Interviewer: The target is a pyridoxal-dependent decarboxylase domain protein from Rhabditida: MEGYRKQINMLMDHAAYFTQRIKETEGYEMVVDSPEFLNICFWYIPSKLRKLDPAEKKARLEKIAPKNKAKMKERGTTMVGYQPDKQRPNFFRMIISNQAITREDLDFLIKEIVDIGESL

The starting minibinder is: GGNSNSSSLEATLIVEAAGLEFKVTIRARDPETAQKIKEDDIYQEMLALFISLFYKENPPSPENAEKLKEEIKKFLKEYFGLEVLSVELQQ

Co-folded model of the target and the binder:
């Protein structure tokens, strides 16, 4: 059991780092302020959408995570998902479960979401 | 409103771990907890992670299957704040 806890603690450290970086990066918003365990849920709001009125922004934001995920999958990036929600626009869902993940991987992911989101 | 009706207190998840499929039945202490476990995909995914980590260090056996059930209860409480009464596993 000791090895299990050490592995979980390492994943929690990565989750905390990712959460910090999301909160620090322009265009990202957390779905909930405090992630539940390793489950980090956020929107990326492309710059084109930020000045729209709330109803139009919500309608367009609904499509960002699915389209962004599809393009990331084409590039070979498969570690992020998205979550349908009845009351909120679709959001990205990152579960920090890969024991081999590094902070560099997380930084790359954050940048890739921005780059793709800005092209949509 | 919690009830003694066992179906309202149970959440059954199909969990894929290490290339195997597990039927995990969780009996919660209240209906709200059971519903939360059913509605959010995170529990299926986190149980898959946990079961994989456990069996990597504790080879499958009747003894380790019983230990796993108890460890799942601890896992849900410690990391999700969810109090559950029992966990059953079928492969």
């Amino acid at each position: 059991m000791e090895g299990y806890r050490k592995q979980i603690n390492m994943l929690m450290d990565h989750a905390a780092y990712f959460t910090q970086r999301i909160k620090e990066t322009e265009g990202y918003e957390m779905v909930v302020d405090s992630p539940e365990f390793l489950n980090i849920c956020f929107w990326y709001i492309p710059s084109k959408l930020r000045k729209l009125d709330p109803a139009e922004k919500k309608a367009r934001l609904e499509k960002i995570a699915p389209k962004n995920k599809a393009k990331m999958k084409e590039r070979g990036t498969t570690m992020v998902g998205y979550q349908p929600d009845k009351q909120r626009p679709n959001f990205f869902r990152m579960i920090i479960s890969n024991q081999a993940i590094t902070r560099e991987d997380l930084d790359f992911l954050i940048k890739e979401i921005v780059d793709i989101g800005e092209s949509l | 409103g919690g009830n003694s009706n066992s179906s309202s207190l149970e959440a059954t998840l199909i969990v894929e771990a290490a290339g195997l499929e597990f039927k995990v039945t969780i009996r919660a202490r209240d209906p709200e907890t059971a519903q939360k476990i059913k509605e959010d995909d995170i529990y299926q995914e986190m149980l898959a992670l946990f079961i994989s980590l456990f069996y990597k260090e504790n080879p499958p056996s009747p003894e380790n299957a019983e230990k796993l059930k108890e460890e799942i209860k601890k896992f849900l409480k410690e990391y999700f704040g969810l109090e559950v009464l029992s966990v059953e596993l079928q492969q």

Designer: All structures and binding effects here are computed predictions, with no experimental measurement behind them.

Interviewer: What happens with the binder swap Y79I?

Designer: It comes out behind in the prediction, with no reliable placement on the target. Y79, in the binder's third helix, rests against target I8, M12 and F37. Isoleucine is probably too short to span them as the ring does.

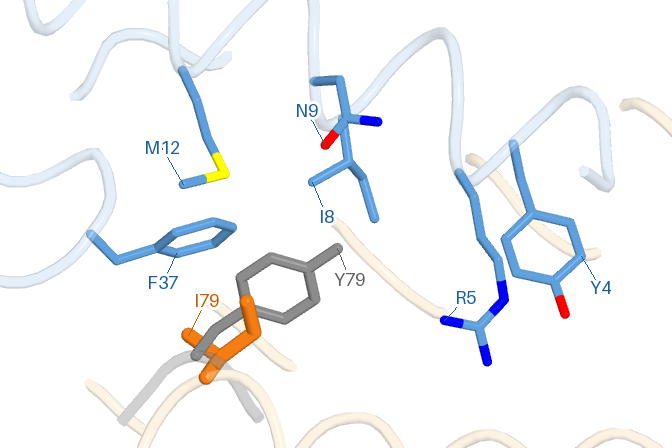
Y79I near target I8, M12 and F37, with the old side chain gray, the new one orange and target residues blue. Only one of the repeated predictions is pictured each time, with dashes for its possible hydrogen bonds; the text goes by what most predictions agree on, which may be fewer bonds.

Interviewer: And K56E?

Designer: It scores about level with the incumbent, the best design so far. Neither side chain at this second-helix position keeps a steady target contact, which may explain why reversing the charge matters little.

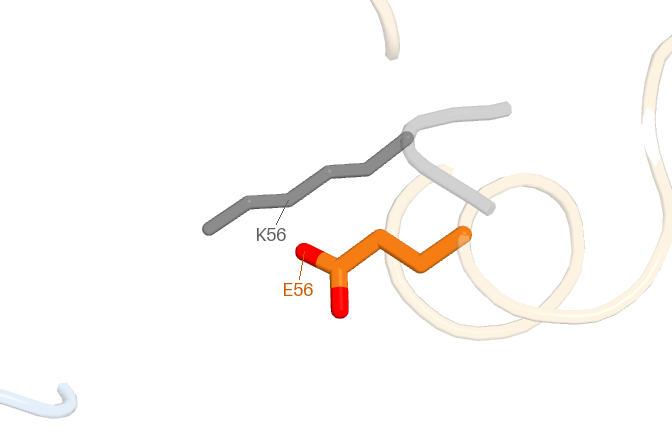
K56E, with no target residue near enough to draw.

Interviewer: What about F50Q?

Designer: The prediction is essentially unchanged. Like the phenylalanine, glutamine lies against target Y4 from the second helix, and it adds a hydrogen bond there. Binder E78 loses its salt bridge to target R5, so gain and loss may cancel.

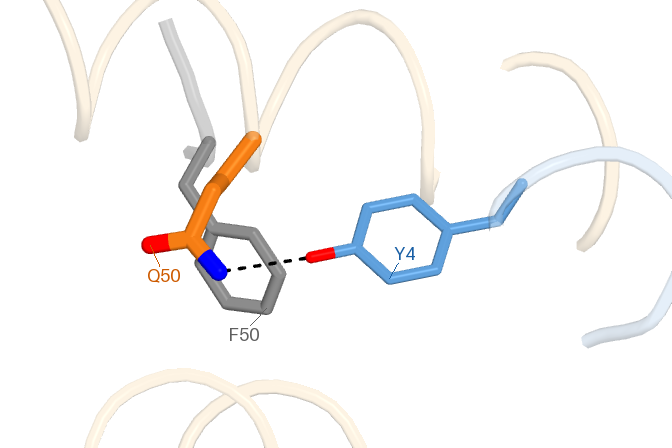
F50Q beside target Y4.

Interviewer: How does L53K fare?

Designer: It is predicted to bind more weakly, and its position becomes uncertain. L53, in the second helix, nestles against target Y4, Q7 and I8. That largely nonpolar patch likely has nothing to compensate a buried charge.

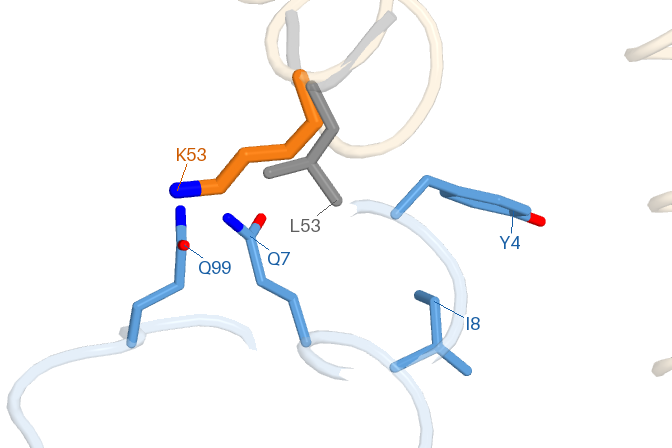
L53K laid onto the earlier pose, with target Y4, Q7 and I8.

Interviewer: And D41Q?

Designer: It ties with the incumbent. Both side chains, early in the second helix, only graze target R93, so little seems to be at stake. The starting design stays.

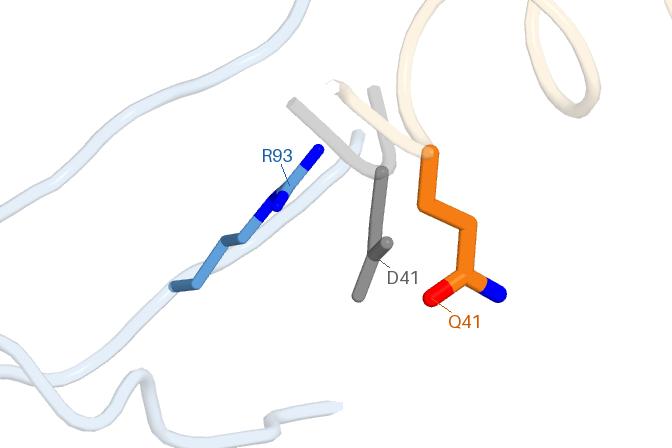
D41Q near target R93.

Interviewer: What does L53I do?

Designer: It scores far above the start and becomes the incumbent. Isoleucine keeps target Y4 and I8 but leaves Q7, and the binder shifts. Binder E45 replaces D40 as the salt-bridge partner of target R93. Binder I42 and M46 gain target E36 and N39 respectively, while I42 and E45 leave target I95. Branching nearer the backbone may seat the whole helix better.

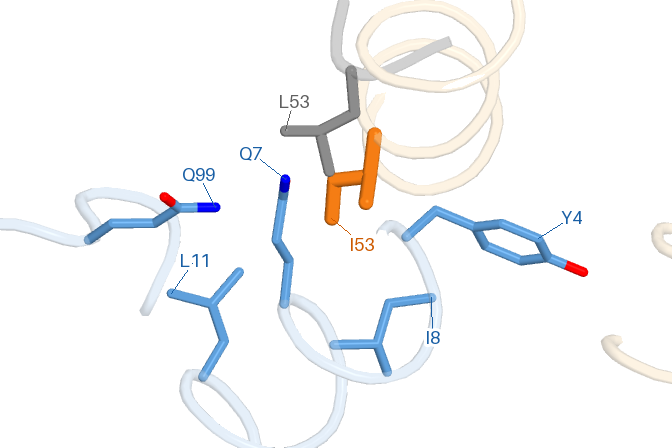
L53I among target Y4, Q7, I8 and L11.

Interviewer: And I53D?

Designer: That mutant falls far behind in the prediction, without a trustworthy pose. Aspartate puts a short, charged group where isoleucine covers target Y4 and I8. As with lysine, the patch appears to reject charge.

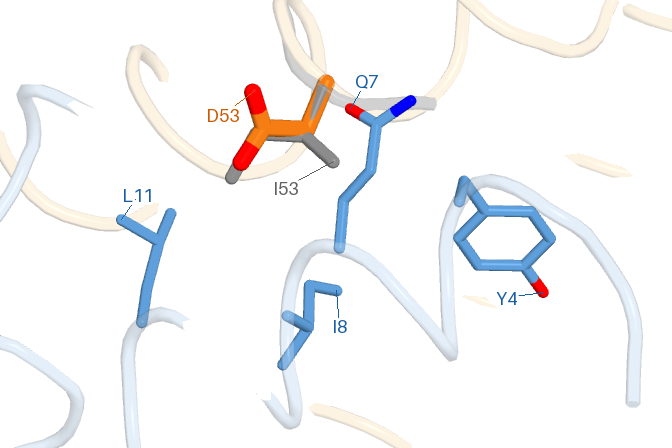
I53D laid onto the earlier pose, with target Y4, Q7, I8 and L11.

Interviewer: What about I53G together with E71Y?

Designer: The pair scores far below the incumbent, and no dependable complex emerges. Glycine removes the side chain covering target Y4 and I8 and can loosen a helix. Tyrosine replaces a third-helix glutamate that hydrogen-bonds to target Y4 and pairs with R5. Either swap could be responsible.

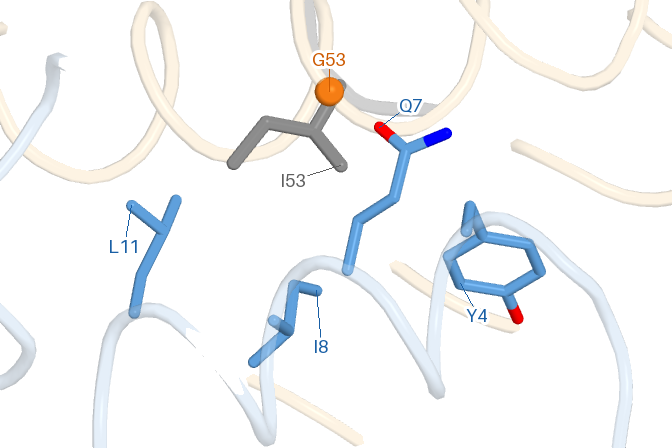
I53G laid onto the earlier pose, with target Y4, Q7, I8 and L11.

Interviewer: How about E71I?

Designer: It is predicted to bind more tightly and is carried forward. Isoleucine gives up that hydrogen bond and salt bridge but still leans on target Y4, suggesting that nonpolar cover of the ring is worth more. Elsewhere, target R93 pairs with binder D40 again instead of E45, and binder I42 moves from target E36 onto R93 and I95.

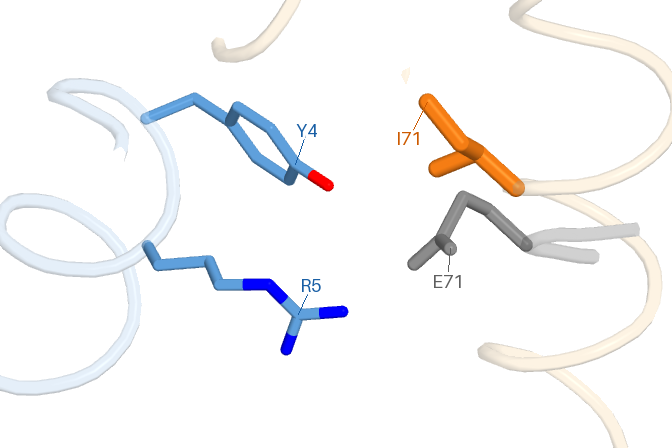
E71I beside target Y4 and R5.

Interviewer: And I42L?

Designer: It comes out far behind in the prediction. From the second helix, I42 touches target N39, R93 and I95, all on strands, whereas leucine keeps only N39. Binder Y43 also stops resting on target E36. The two side chains are equal in size, so shape is the likely cause.

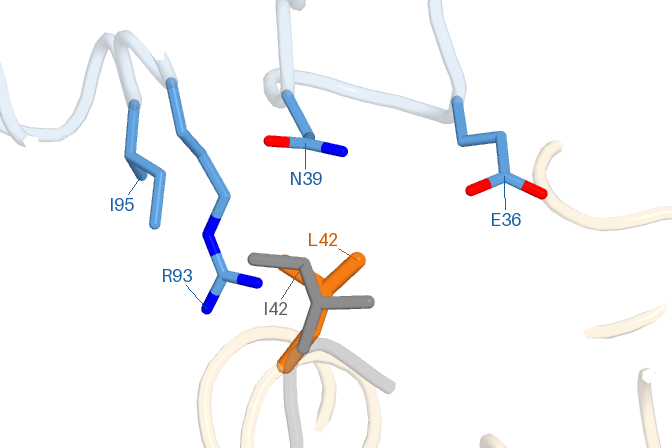
I42L with target E36, N39, R93 and I95.

Interviewer: What happens with F75H plus F80W?

Designer: This mutant scores far below the incumbent and cannot be placed with confidence. Both third-helix phenylalanines contact target F37, and F80 also meets E36. Histidine may be too polar or tryptophan too bulky for that loop, but their effects cannot be separated.

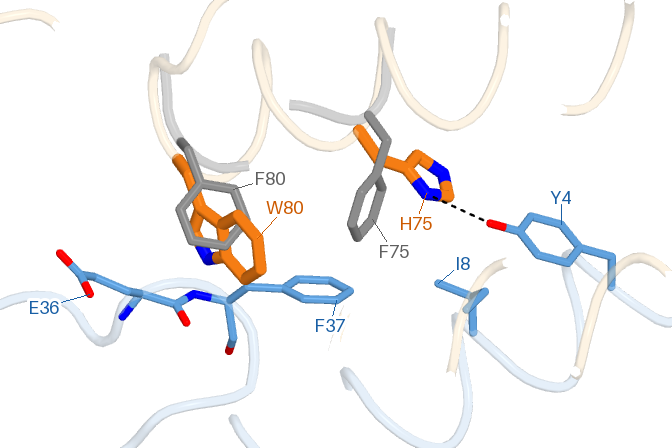
F75H and F80W with target Y4, I8, E36 and F37.

Interviewer: And K56T?

Designer: Predicted binding is much weaker. In the current incumbent, K56 hydrogen-bonds to target Q99, a contact it lacked when K56E made no difference. Threonine seems too short to reach. Binder Y43 also loses target E36, and M46 loses target L38, despite new contacts elsewhere.

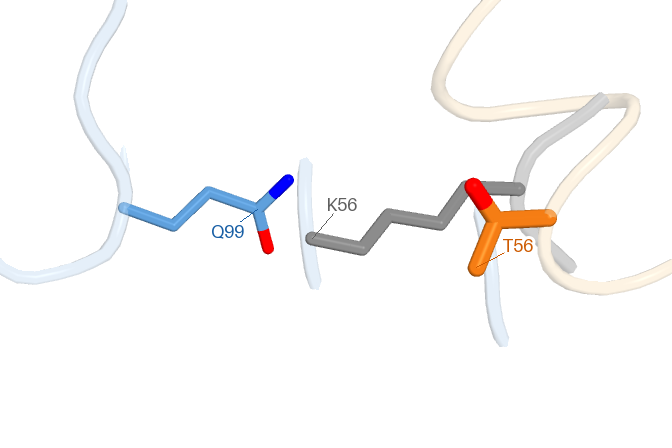
K56T near target Q99.

Interviewer: What about K56F with F80I?

Designer: Together they land far behind in the prediction. Phenylalanine cannot make the hydrogen bond to target Q99, and isoleucine keeps target F37 but loses E36. Losing Q99 fits the threonine result, though either swap may contribute.

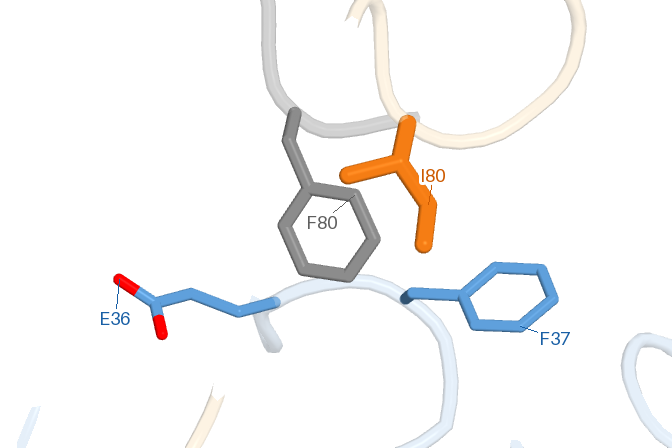
F80I beside target E36 and F37.

Interviewer: How does F75L do?

Designer: It scores about the same, so F75 stays. Leucine trades target F37 for Y4 and I8. Binder L49 gains target L11 and Q99, while Y43 loses target E36. Position 75 apparently tolerates another nonpolar side chain.

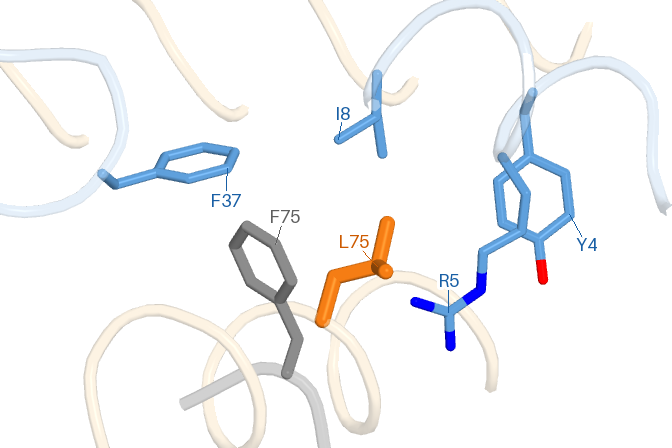
F75L among target Y4, R5, I8 and F37.

Interviewer: And F54M?

Designer: The mutant scores below the incumbent. Methionine still touches target Y4 from the second helix, but binder E57 and I71 both lose that residue, and E57 also leaves target G3. The rigid phenyl ring may help organize its neighbors around Y4.

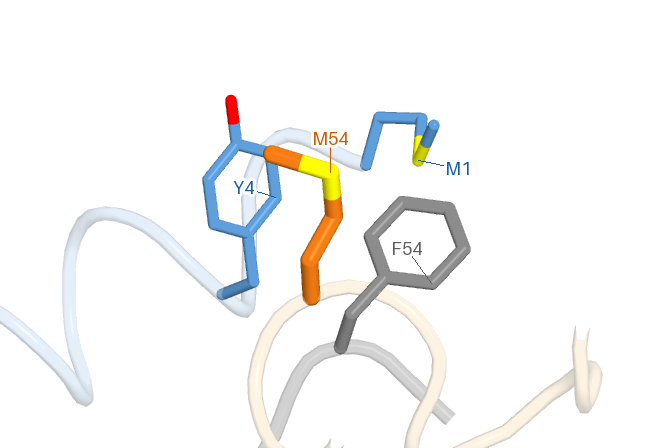
F54M near target M1 and Y4.

Interviewer: What about I42V with M46Q?

Designer: The pair comes out ahead in the prediction and becomes the incumbent. Valine retains target N39 and R93 but releases I95. Glutamine, one turn along the helix, gives up methionine's nonpolar contacts with target L38 and I95 and still touches F37 and N39. It also hydrogen-bonds to the backbone of target E36, L38 and N39. Satisfying those backbone groups plausibly helps, but neither swap appears alone, so neither can take the credit.

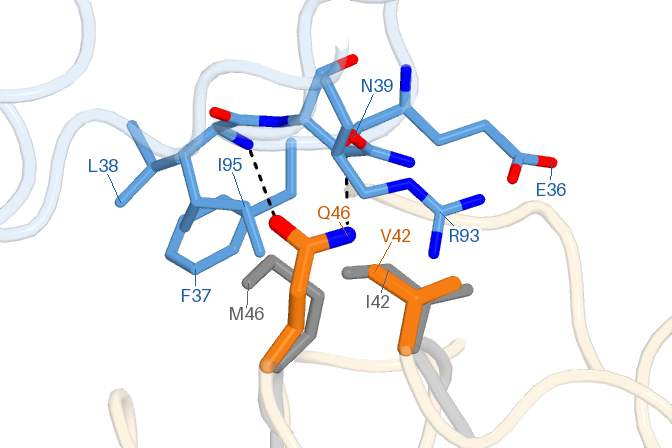
I42V and M46Q with target E36, F37, L38, N39, R93 and I95.

Interviewer: And V42E?

Designer: It is predicted to bind far more weakly. Glutamate gains a hydrogen bond to target N39 and a salt bridge to R93, but sits near the target's negative E36. Binder E45 also pairs with R93, while D40 loses it. Crowded negative charges probably outweigh the new bonds.

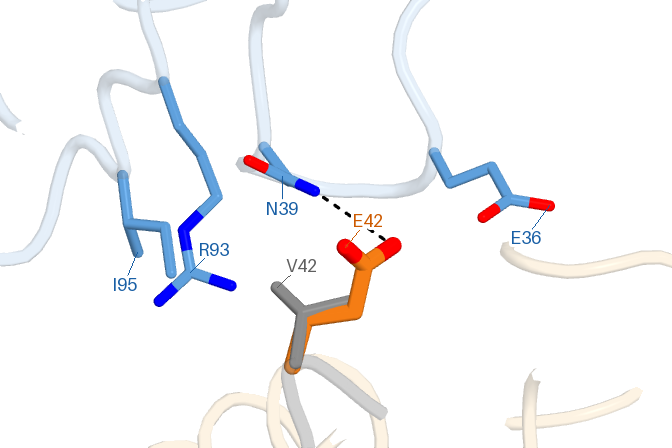
V42E with target E36, N39, R93 and I95.

Interviewer: What does E45Q do?

Designer: It scores far below the incumbent. E45, in the second helix, lies against target I95, which glutamine hardly reaches. Binder Q46 also loses target N39, including the backbone hydrogen bond. That disturbance may matter, though the contacts don't fully explain so large a drop.

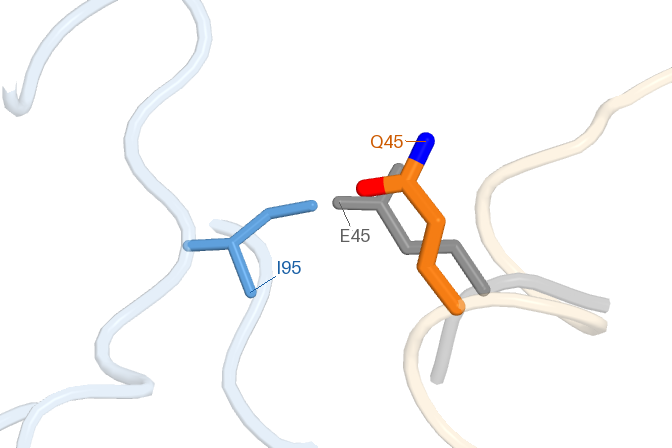
E45Q beside target I95.

Interviewer: And Q46F?

Designer: It finishes far behind in the prediction. Phenylalanine touches target F37, L38, N39 and I95, but its ring cannot make glutamine's hydrogen bonds to the backbone. Binder V42 also loses target N39, and I53 loses target I8. The site seems to suit a slim, flexible side chain over a bulky ring.

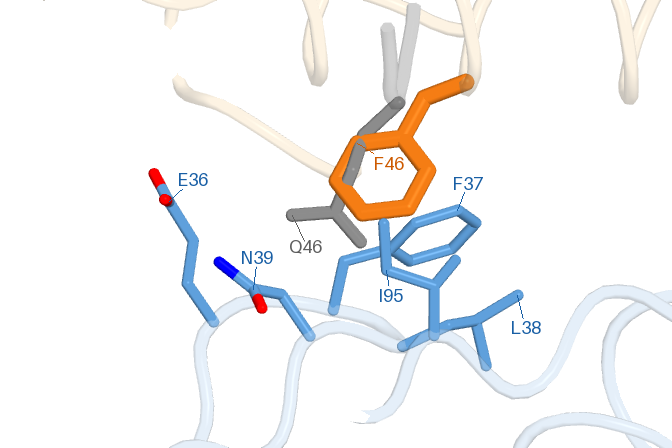
Q46F with target E36, F37, L38, N39 and I95.

Interviewer: Which design is best overall?

Designer: The one carrying I42V, M46Q, L53I and E71I. It scores far above the start and has a confidently predicted interface: GGNSNSSSLEATLIVEAAGLEFKVTIRARDPETAQKIKEDDVYQEQLALFISIFYKENPPSPENAEKLKEIIKKFLKEYFGLEVLSVELQQ

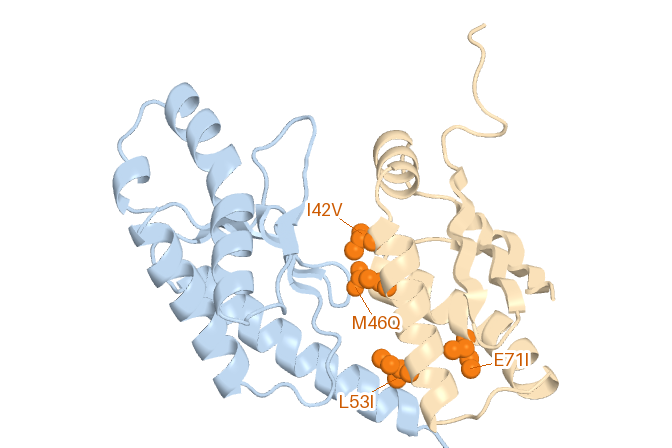
The final complex, with the target pale blue, the binder pale orange and the side chains that differ from the start as orange spheres.

Interviewer: So what does this target want from a binder?

Designer: The predictions favor nonpolar cover of the target helix bearing Y4 and I8. Isoleucine at binder 53 is central, supported by F50, F54 and I71, although 50 tolerates glutamine. Around target F37, they favor keeping binder Y79 and F80, with phenylalanine or leucine at 75.

Along target E36 to N39, they favor glutamine at binder 46 bonding to the backbone, paired with a compact, branched valine at 42. Binder D40 pairs with target R93, Y43 hydrogen-bonds to target E36, E45 rests on target I95, and K56 reaches target Q99.

They disfavor charge at binder 53, leucine or glutamate at 42, a phenyl ring at 46, glutamine at 45, methionine at 54, isoleucine at 79, and losing the lysine at 56 once it has a partner.